# Designing a nanobody against elongation factor 1-beta

The target is elongation factor 1-beta from Euteleosteomorpha, a group of bony fishes, and the sequence used may be just one domain of it.

Target sequence: MASGLSDLKGAEALNDYLSSRSYLAGFSPSQADHKAFKLLRRPPNPHHVHALRWYRHIAALQQDLHPDSSSE

Starting nanobody (VHH, 124 residues): QVQLQESGGGLVQTGGSLRLSCKASGRSDDLWIMAWSRQAPGKQREFVASINVVIGLPYYSGSVKGRFTVSRDNAKETVYLQMNDLKPEDSAVYYCAARRELGSLDSLSEYDYWGRGTQVTVSS

The two are predicted to dock like this:
């Protein structure tokens, strides 16, 4: 379960896409980031450093906007 | 509860072009990946191309790279497959597929939703 899922082509492609971007669409948080965050359901593999950085950033934005929903 | 409807198939000569469309409806809002596969008579269904519909990143099988282009129109919830330089071996039923998770992209068993297919026939 663990390492095999973290090496899937979809996750690698997302990580590479985020290597030069803070957000998935444009230069500010958008529904693309929100949807992708919910669809992932858990943090990316730490080897995908750009996706993990992005994930943590979006997670922090969700906490700031909706503190009561942190139990998600 | 996602419905996929392909269109745009038909008969075309070798070297010709076709554009397939796949319209997603229902709860298509939370899809990660949409893909095209194809199945010729007597052969296994094979992966053709995919697109990450959240960010627009395409991925292609080696057999179609450079000839086919996958794209998305977010406003219409539609994915397209532009097929150029068609060959007789491209003749098949083309199926649209979709999934809610990132995955291996080209493992067809991981796709949750499938269309009914559209026939592409390339004459020599």
């Amino acid at each position: 379960m663990a390492s095999g899922l973290s090496d899937l082509k979809g996750a690698e492609a997302l990580n590479d896409y985020l290597s030069s971007r803070s957000y998935l669409a444009g230069f500010s948080p958008s529904q693309a980031d929100h949807k992708a965050f919910k669809l992932l359901r858990r943090p990316p593999n730490p080897h995908h450093v750009h996706a993990l950085r992005w994930y943590r950033h979006i997670a922090a934005l969700q906490q700031d906007l909706h503190p009561d929903s942190s139990s998600e | 509860q996602v419905q996929l409807q392909e269109s745009g198939g038909g008969l075309v000569q070798t070297g010709g072009s076709l554009r397939l469309s796949c319209k997603a409806s229902g709860r298509s809002d939370d899809l990660w990946i949409m893909a095209w596969s194809r199945q010729a008579p007597g052969k296994q269904r094979e992966f053709v191309a995919s697109i990450n519909v959240v960010i627009g990143l395409p991925y292609y099988s080696g057999s179609v790279k450079g000839r086919f282009t996958v794209s998305r129109d977010n406003a219409k919830e539609t994915v397209y497959l532009q097929m150029n330089d068609l060959k007789p071996e491209d003749s098949a039923v083309y199926y649209c597929a979709a999934r809610r998770e990132l995955g291996s992209l080209d493992s067809l068993s991981e796709y949750d939703y499938w269309g009914r297919g559209t026939q592409v026939t390339v004459s020599s």

The target's site combines helical residues K9, G10, A11, A13, L14, Y17, A32, K35, A36, L39 and L40 with loop residues L5, D7, L8 and L24. Numbering is sequential along each chain rather than by an antibody scheme. All structures and binding effects here are inferred by computation, not observed in experiments.

Each step mutates the nanobody and compares the variant with the current lead, the best design so far. That is initially the starting design, which has no reliable modelled pose.

## Step 1: V54I + S104G

What happens when V54 in CDR2 gains a carbon and S104 in CDR3 loses its side chain?

Result: Computed binding goes up, and this variant becomes the current lead. A credible pose appears, with I54 resting against the target's A32, K35 and A36, and G104 grazing its K9. Isoleucine may fill that helical surface better, or glycine may free the loop to settle; the step cannot separate the two.

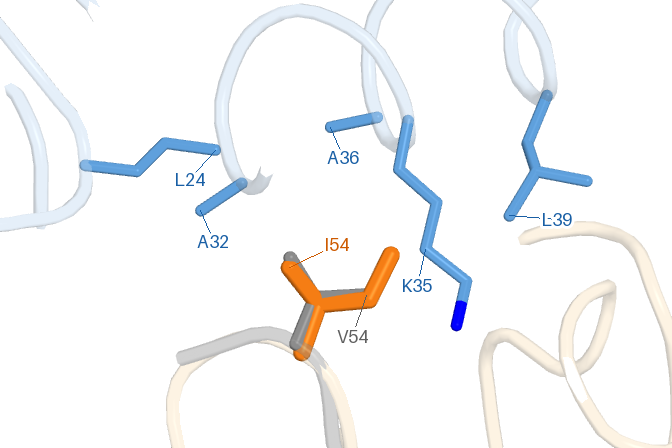
V54I near target residues A32, K35 and A36, with the old side chain gray, the new one orange and the target's residues blue. The close-ups each come from a single predicted structure, whose polar contacts are dashed; only those that persist from model to model count as bonds in the text.

## Step 2: W32F

Can phenylalanine stand in for the tryptophan of CDR1?

Result: The variant is predicted to bind far worse. W32 lies against the target's L14, A36, L39 and L40, whereas with F32 no dependable pose is found. This hydrophobic patch may need the breadth of tryptophan's fused rings.

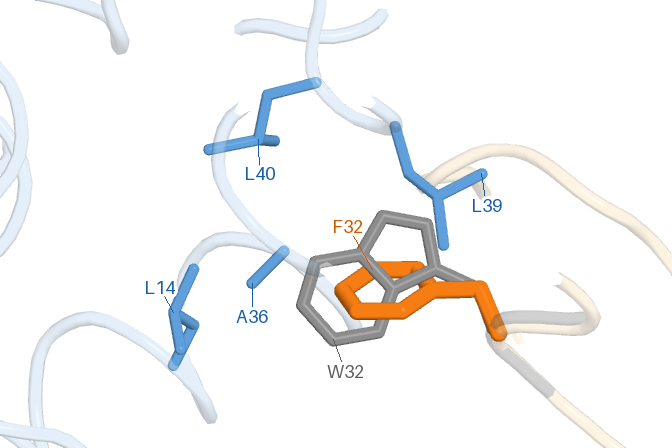
W32F, with the variant laid onto the earlier design's pose, near target residues L14, A36, L39 and L40.

## Step 3: D29E + E101Y

How does the nanobody fare with a longer acid in CDR1 and a tyrosine replacing an acid in CDR3?

Result: The predicted effect is strongly negative. In the current lead, D29 makes a backbone hydrogen bond to the target's K35, and E101 forms a salt bridge with its R41. The variant has no convincing pose. Uncharged tyrosine cannot keep the salt bridge, a plausible cost, but D29E could also be responsible.

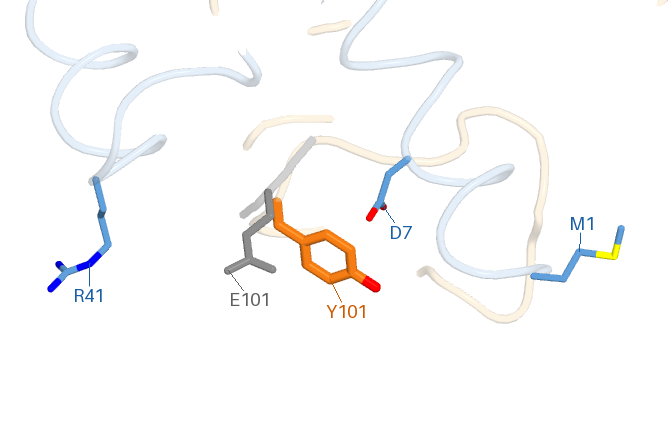
E101Y near target residues M1, D7 and R41.

## Step 4: I55M + G104A

What follows from a methionine in CDR2 together with an added methyl group in CDR3?

Result: The pair is predicted to diminish binding sharply. Beforehand, I55 nestles against the target's Y17 and L24 while G104 brushes its K9; afterwards, the nanobody cannot be placed reliably. Flexible methionine may pack less snugly, or alanine may restrict the backbone, and neither can be singled out.

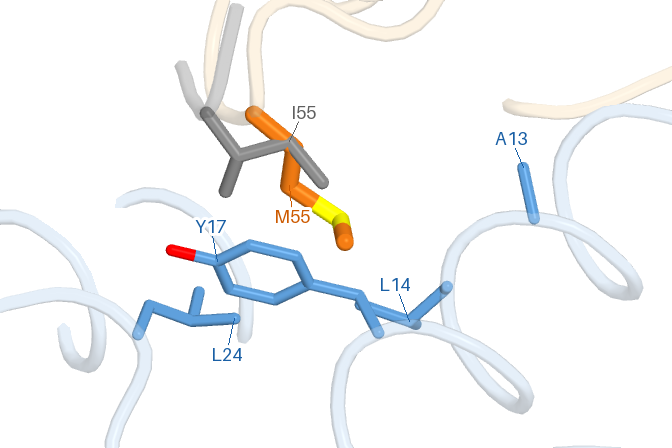
I55M near target residues A13, L14, Y17 and L24.

## Step 5: I55L

Is leucine, an isomer of isoleucine, interchangeable with it at this CDR2 position?

Result: The variant is a far poorer predicted binder. The fit of I55 against the target's Y17 and L24 gives way to an uncertain pose. Size and hydrophobicity hardly change, so shape probably matters: isoleucine branches at the beta carbon, next to the backbone, which neither leucine nor methionine does.

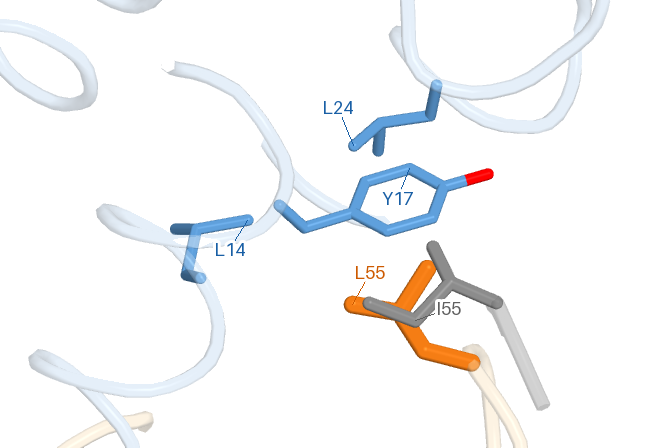
I55L near target residues L14, Y17 and L24.

## Step 6: L57I

What about the reverse swap, two residues along CDR2?

Result: Computed binding goes down steeply. L57 sits against the target's A13 and Y17, but I57 yields no trustworthy pose. Leucine carries its branch farther from the backbone, which may be what lets it reach this helix.

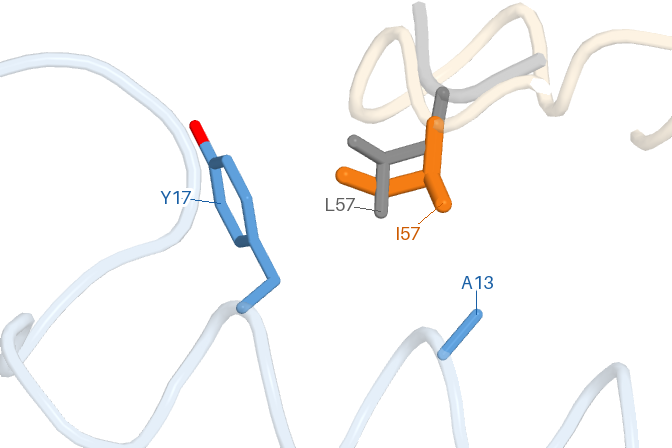
L57I near target residues A13 and Y17.

## Step 7: D30E

Does it matter if this CDR1 acid grows by one carbon?

Result: The mutation is predicted to boost binding and joins the current lead. Both D30 and E30 only skim the target's L39, and the charge is the same, so the contacts leave the gain unexplained.

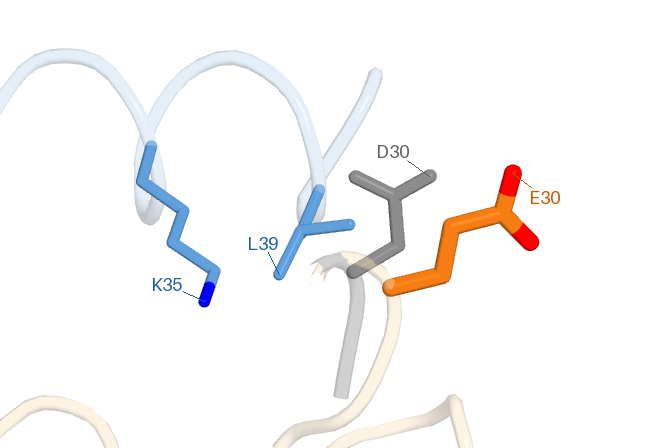
D30E near target residues K35 and L39.

## Step 8: I54E

How does a negative charge do in place of this hydrophobic CDR2 residue?

Result: The variant is predicted to bind worse. In the current lead, I54 covers the target's A32 and A36. The variant adopts a different pose, where E54 lies against the target's K35 and forms a salt bridge with it. The new charge pair apparently does not repay the lost nonpolar contact with the alanines.

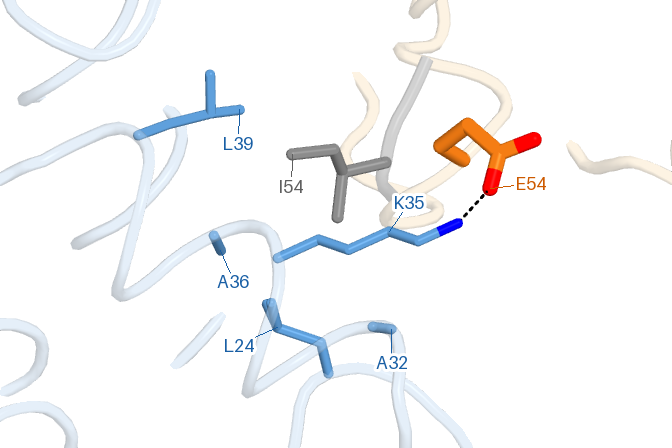
I54E near target residues A32, K35 and A36.

## Step 9: W32L

What if the CDR1 tryptophan becomes an aliphatic residue?

Result: Computed binding goes down by a wide margin. W32 presses on the target's A36, L39 and L40, and with L32 no credible pose remains. Leucine and phenylalanine are both hydrophobic, but both are smaller than tryptophan and lack its hydrogen-bonding ring NH. Either difference could matter.

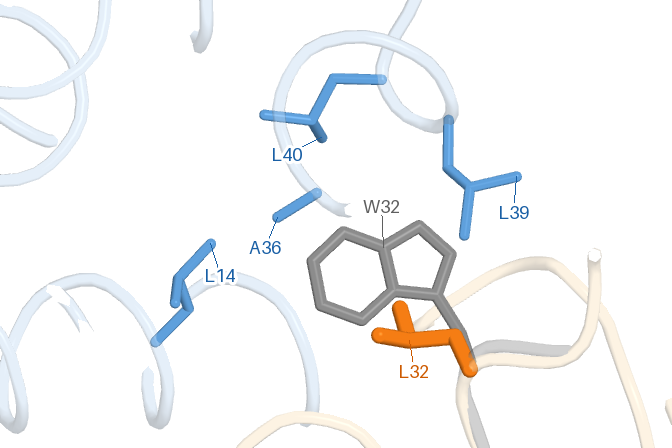
W32L, with the variant laid onto the earlier design's pose, near target residues L14, A36, L39 and L40.

## Step 10: G104M

What does a long side chain do at this CDR3 glycine?

Result: The predicted effect is negative. In the current lead, G104 now hydrogen bonds, backbone to backbone, with the target's S6 and D7. M104 leans on D7 but loses those bonds. Having no side chain may let the two loops approach closely, which is also consistent with the serine and alanine variants.

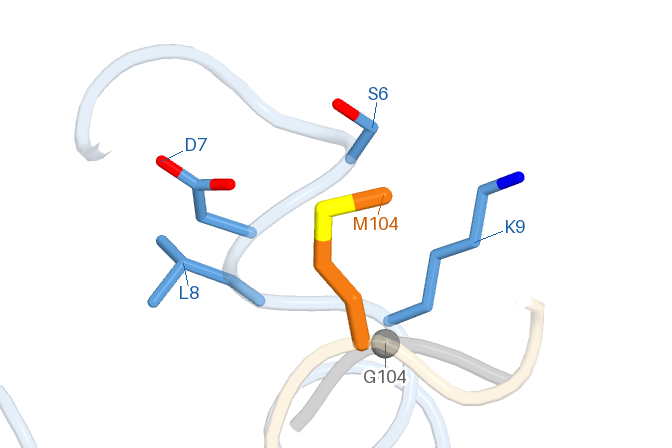
G104M near target residues S6, D7, L8 and K9.

## Step 11: L57W + L102F

How do aromatic rings compare with these leucines in CDR2 and CDR3?

Result: Together they are predicted to diminish binding greatly. L57 contacts the target's A13, and L102 fits against its G10, A11 and L14, while the variant finds no reliable pose. Small target residues let the leucines come close to the helix, and rigid rings may not fit there, though either mutation could account for the drop.

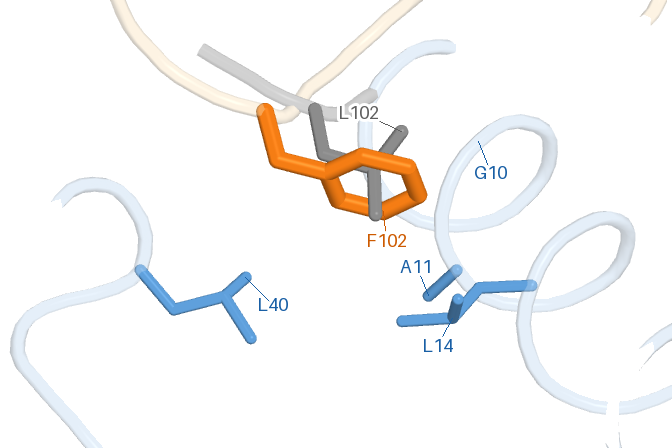
L102F near target residues G10, A11, L14 and L40.

## Step 12: N52I

What comes of turning this polar CDR2 residue hydrophobic?

Result: The variant is a better predicted binder and takes over as the current lead. N52 has no consistent contact with the target, whereas I52 lightly touches the target's G10 and A13. A nonpolar side chain may suit these neighbors, although such faint contact is only a partial explanation.

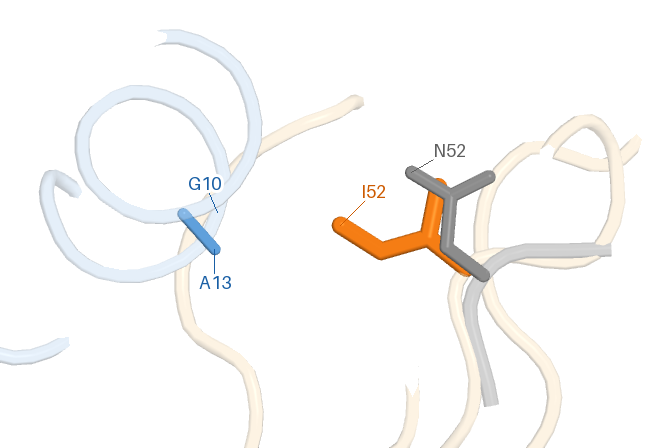
N52I near target residues G10 and A13.

## Step 13: L102I

Does moving the branch of this CDR3 side chain make a difference?

Result: The mutation is predicted to diminish binding severely. I102 still meets the target's G10 and L14 but loses the contact L102 makes with its A11. As at position 57, leucine's particular shape seems to fit the helix better.

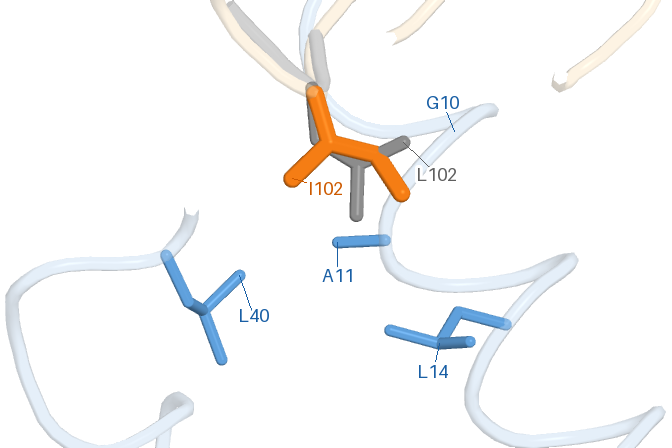
L102I near target residues G10, A11, L14 and L40.

## Step 14: Y59F

What is the effect of removing the hydroxyl from this CDR2 tyrosine?

Result: The predicted effect is about neutral, and the current lead keeps Y59. Tyrosine hydrogen bonds to the target's K9, while F59 makes no lasting target contact. That bond seems to add little, perhaps because water can satisfy the lysine equally well.

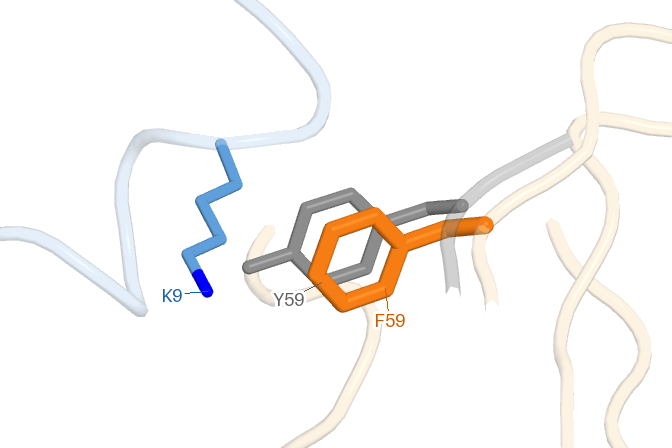
Y59F near target residue K9.

## Step 15: G103L + L105Q

How does CDR3 respond when a glycine becomes leucine and a nearby leucine becomes glutamine?

Result: The variant is predicted to bind much worse. In the current lead, G103 shares a backbone-to-backbone hydrogen bond with the target's G10, and L105 rests on its K9 and G10. In the variant the pose shifts: L103 lies against the target's A11, L40 and R42, with a backbone hydrogen bond to R42, and Q105 has no steady partner.

Elsewhere, the nanobody's I33 reaches the target's L8, and its Y59 reaches D7 and L8. Its D106 loses a salt bridge with K9, and its E110 leaves the like-charged D7. These changes apparently cannot make up for the lost fit around the target's K9 and G10, but the two mutations' roles are not separable.

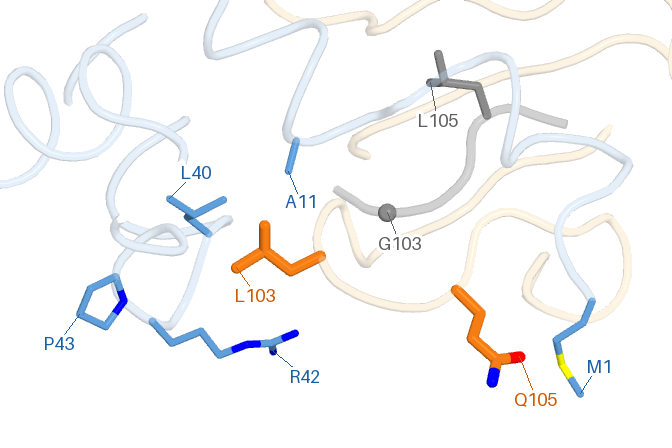
G103L + L105Q, with the old binder laid onto the new pose, near target residues A11, L40 and R42.

## Step 16: Y111F + D112E

What do two conservative swaps at the end of CDR3 bring?

Result: Computed binding goes up, and both mutations enter the current lead. Neither position has a persistent target contact before or after. The contacts therefore do not explain the gain, and it cannot be assigned to either mutation.

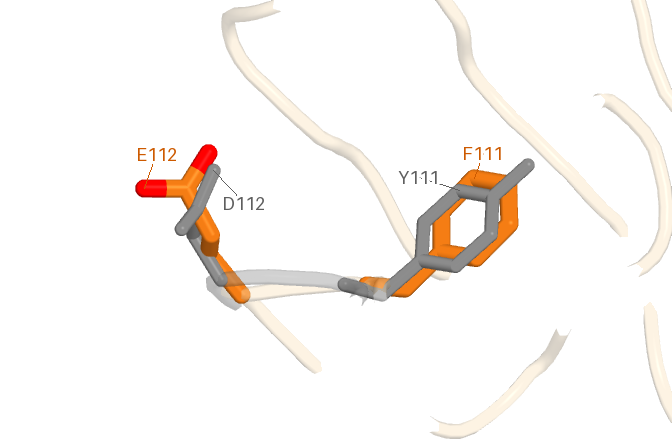
Y111F + D112E, with no target residue close enough to be drawn.

## The final design

The best design overall carries D30E + N52I + V54I + S104G + Y111F + D112E. It is predicted to bind far better than the start, and its interface is modelled with confidence.

Final sequence: QVQLQESGGGLVQTGGSLRLSCKASGRSDELWIMAWSRQAPGKQREFVASIIVIIGLPYYSGSVKGRFTVSRDNAKETVYLQMNDLKPEDSAVYYCAARRELGGLDSLSEFEYWGRGTQVTVSS

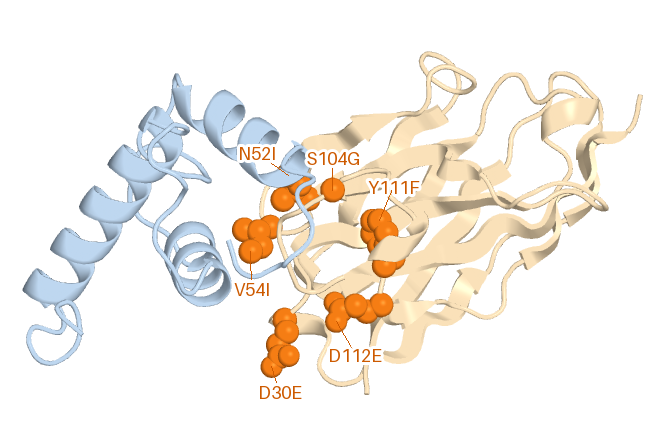
The whole final complex, with the target pale blue, the binder pale orange and side chains that differ from the start as orange spheres.

## What this target wants from a binder

The predictions favor precisely shaped hydrophobic side chains. In CDR1, that means W32, which covers the target's A36, L39 and L40 and hydrogen bonds to the L39 backbone. In CDR2, it means I54 against the target's A32, K35 and A36, I55 against Y17 and L24, and L57 against A13 and Y17.

In CDR3, the predictions favor L102 against the target's G10, A11 and L14, followed by glycines at 103 and 104 that allow close backbone contact. L105 rests on the target's K9 and G10, although it and G103 are only tested together. Polar contacts complete the modelled interface: the nanobody's D106 forms a salt bridge with K9, and its S107 hydrogen bonds to D7. Its D106 and E110 both sit near that like-charged D7, and neither is mutated here.

The predictions also favor I52, E30 and the F111 + E112 pair, for less clear reasons, and are indifferent to the hydroxyl of Y59. They argue against shrinking W32, putting an acid at 54, adding bulk at 104, or swapping leucine and isoleucine at 55, 57 or 102.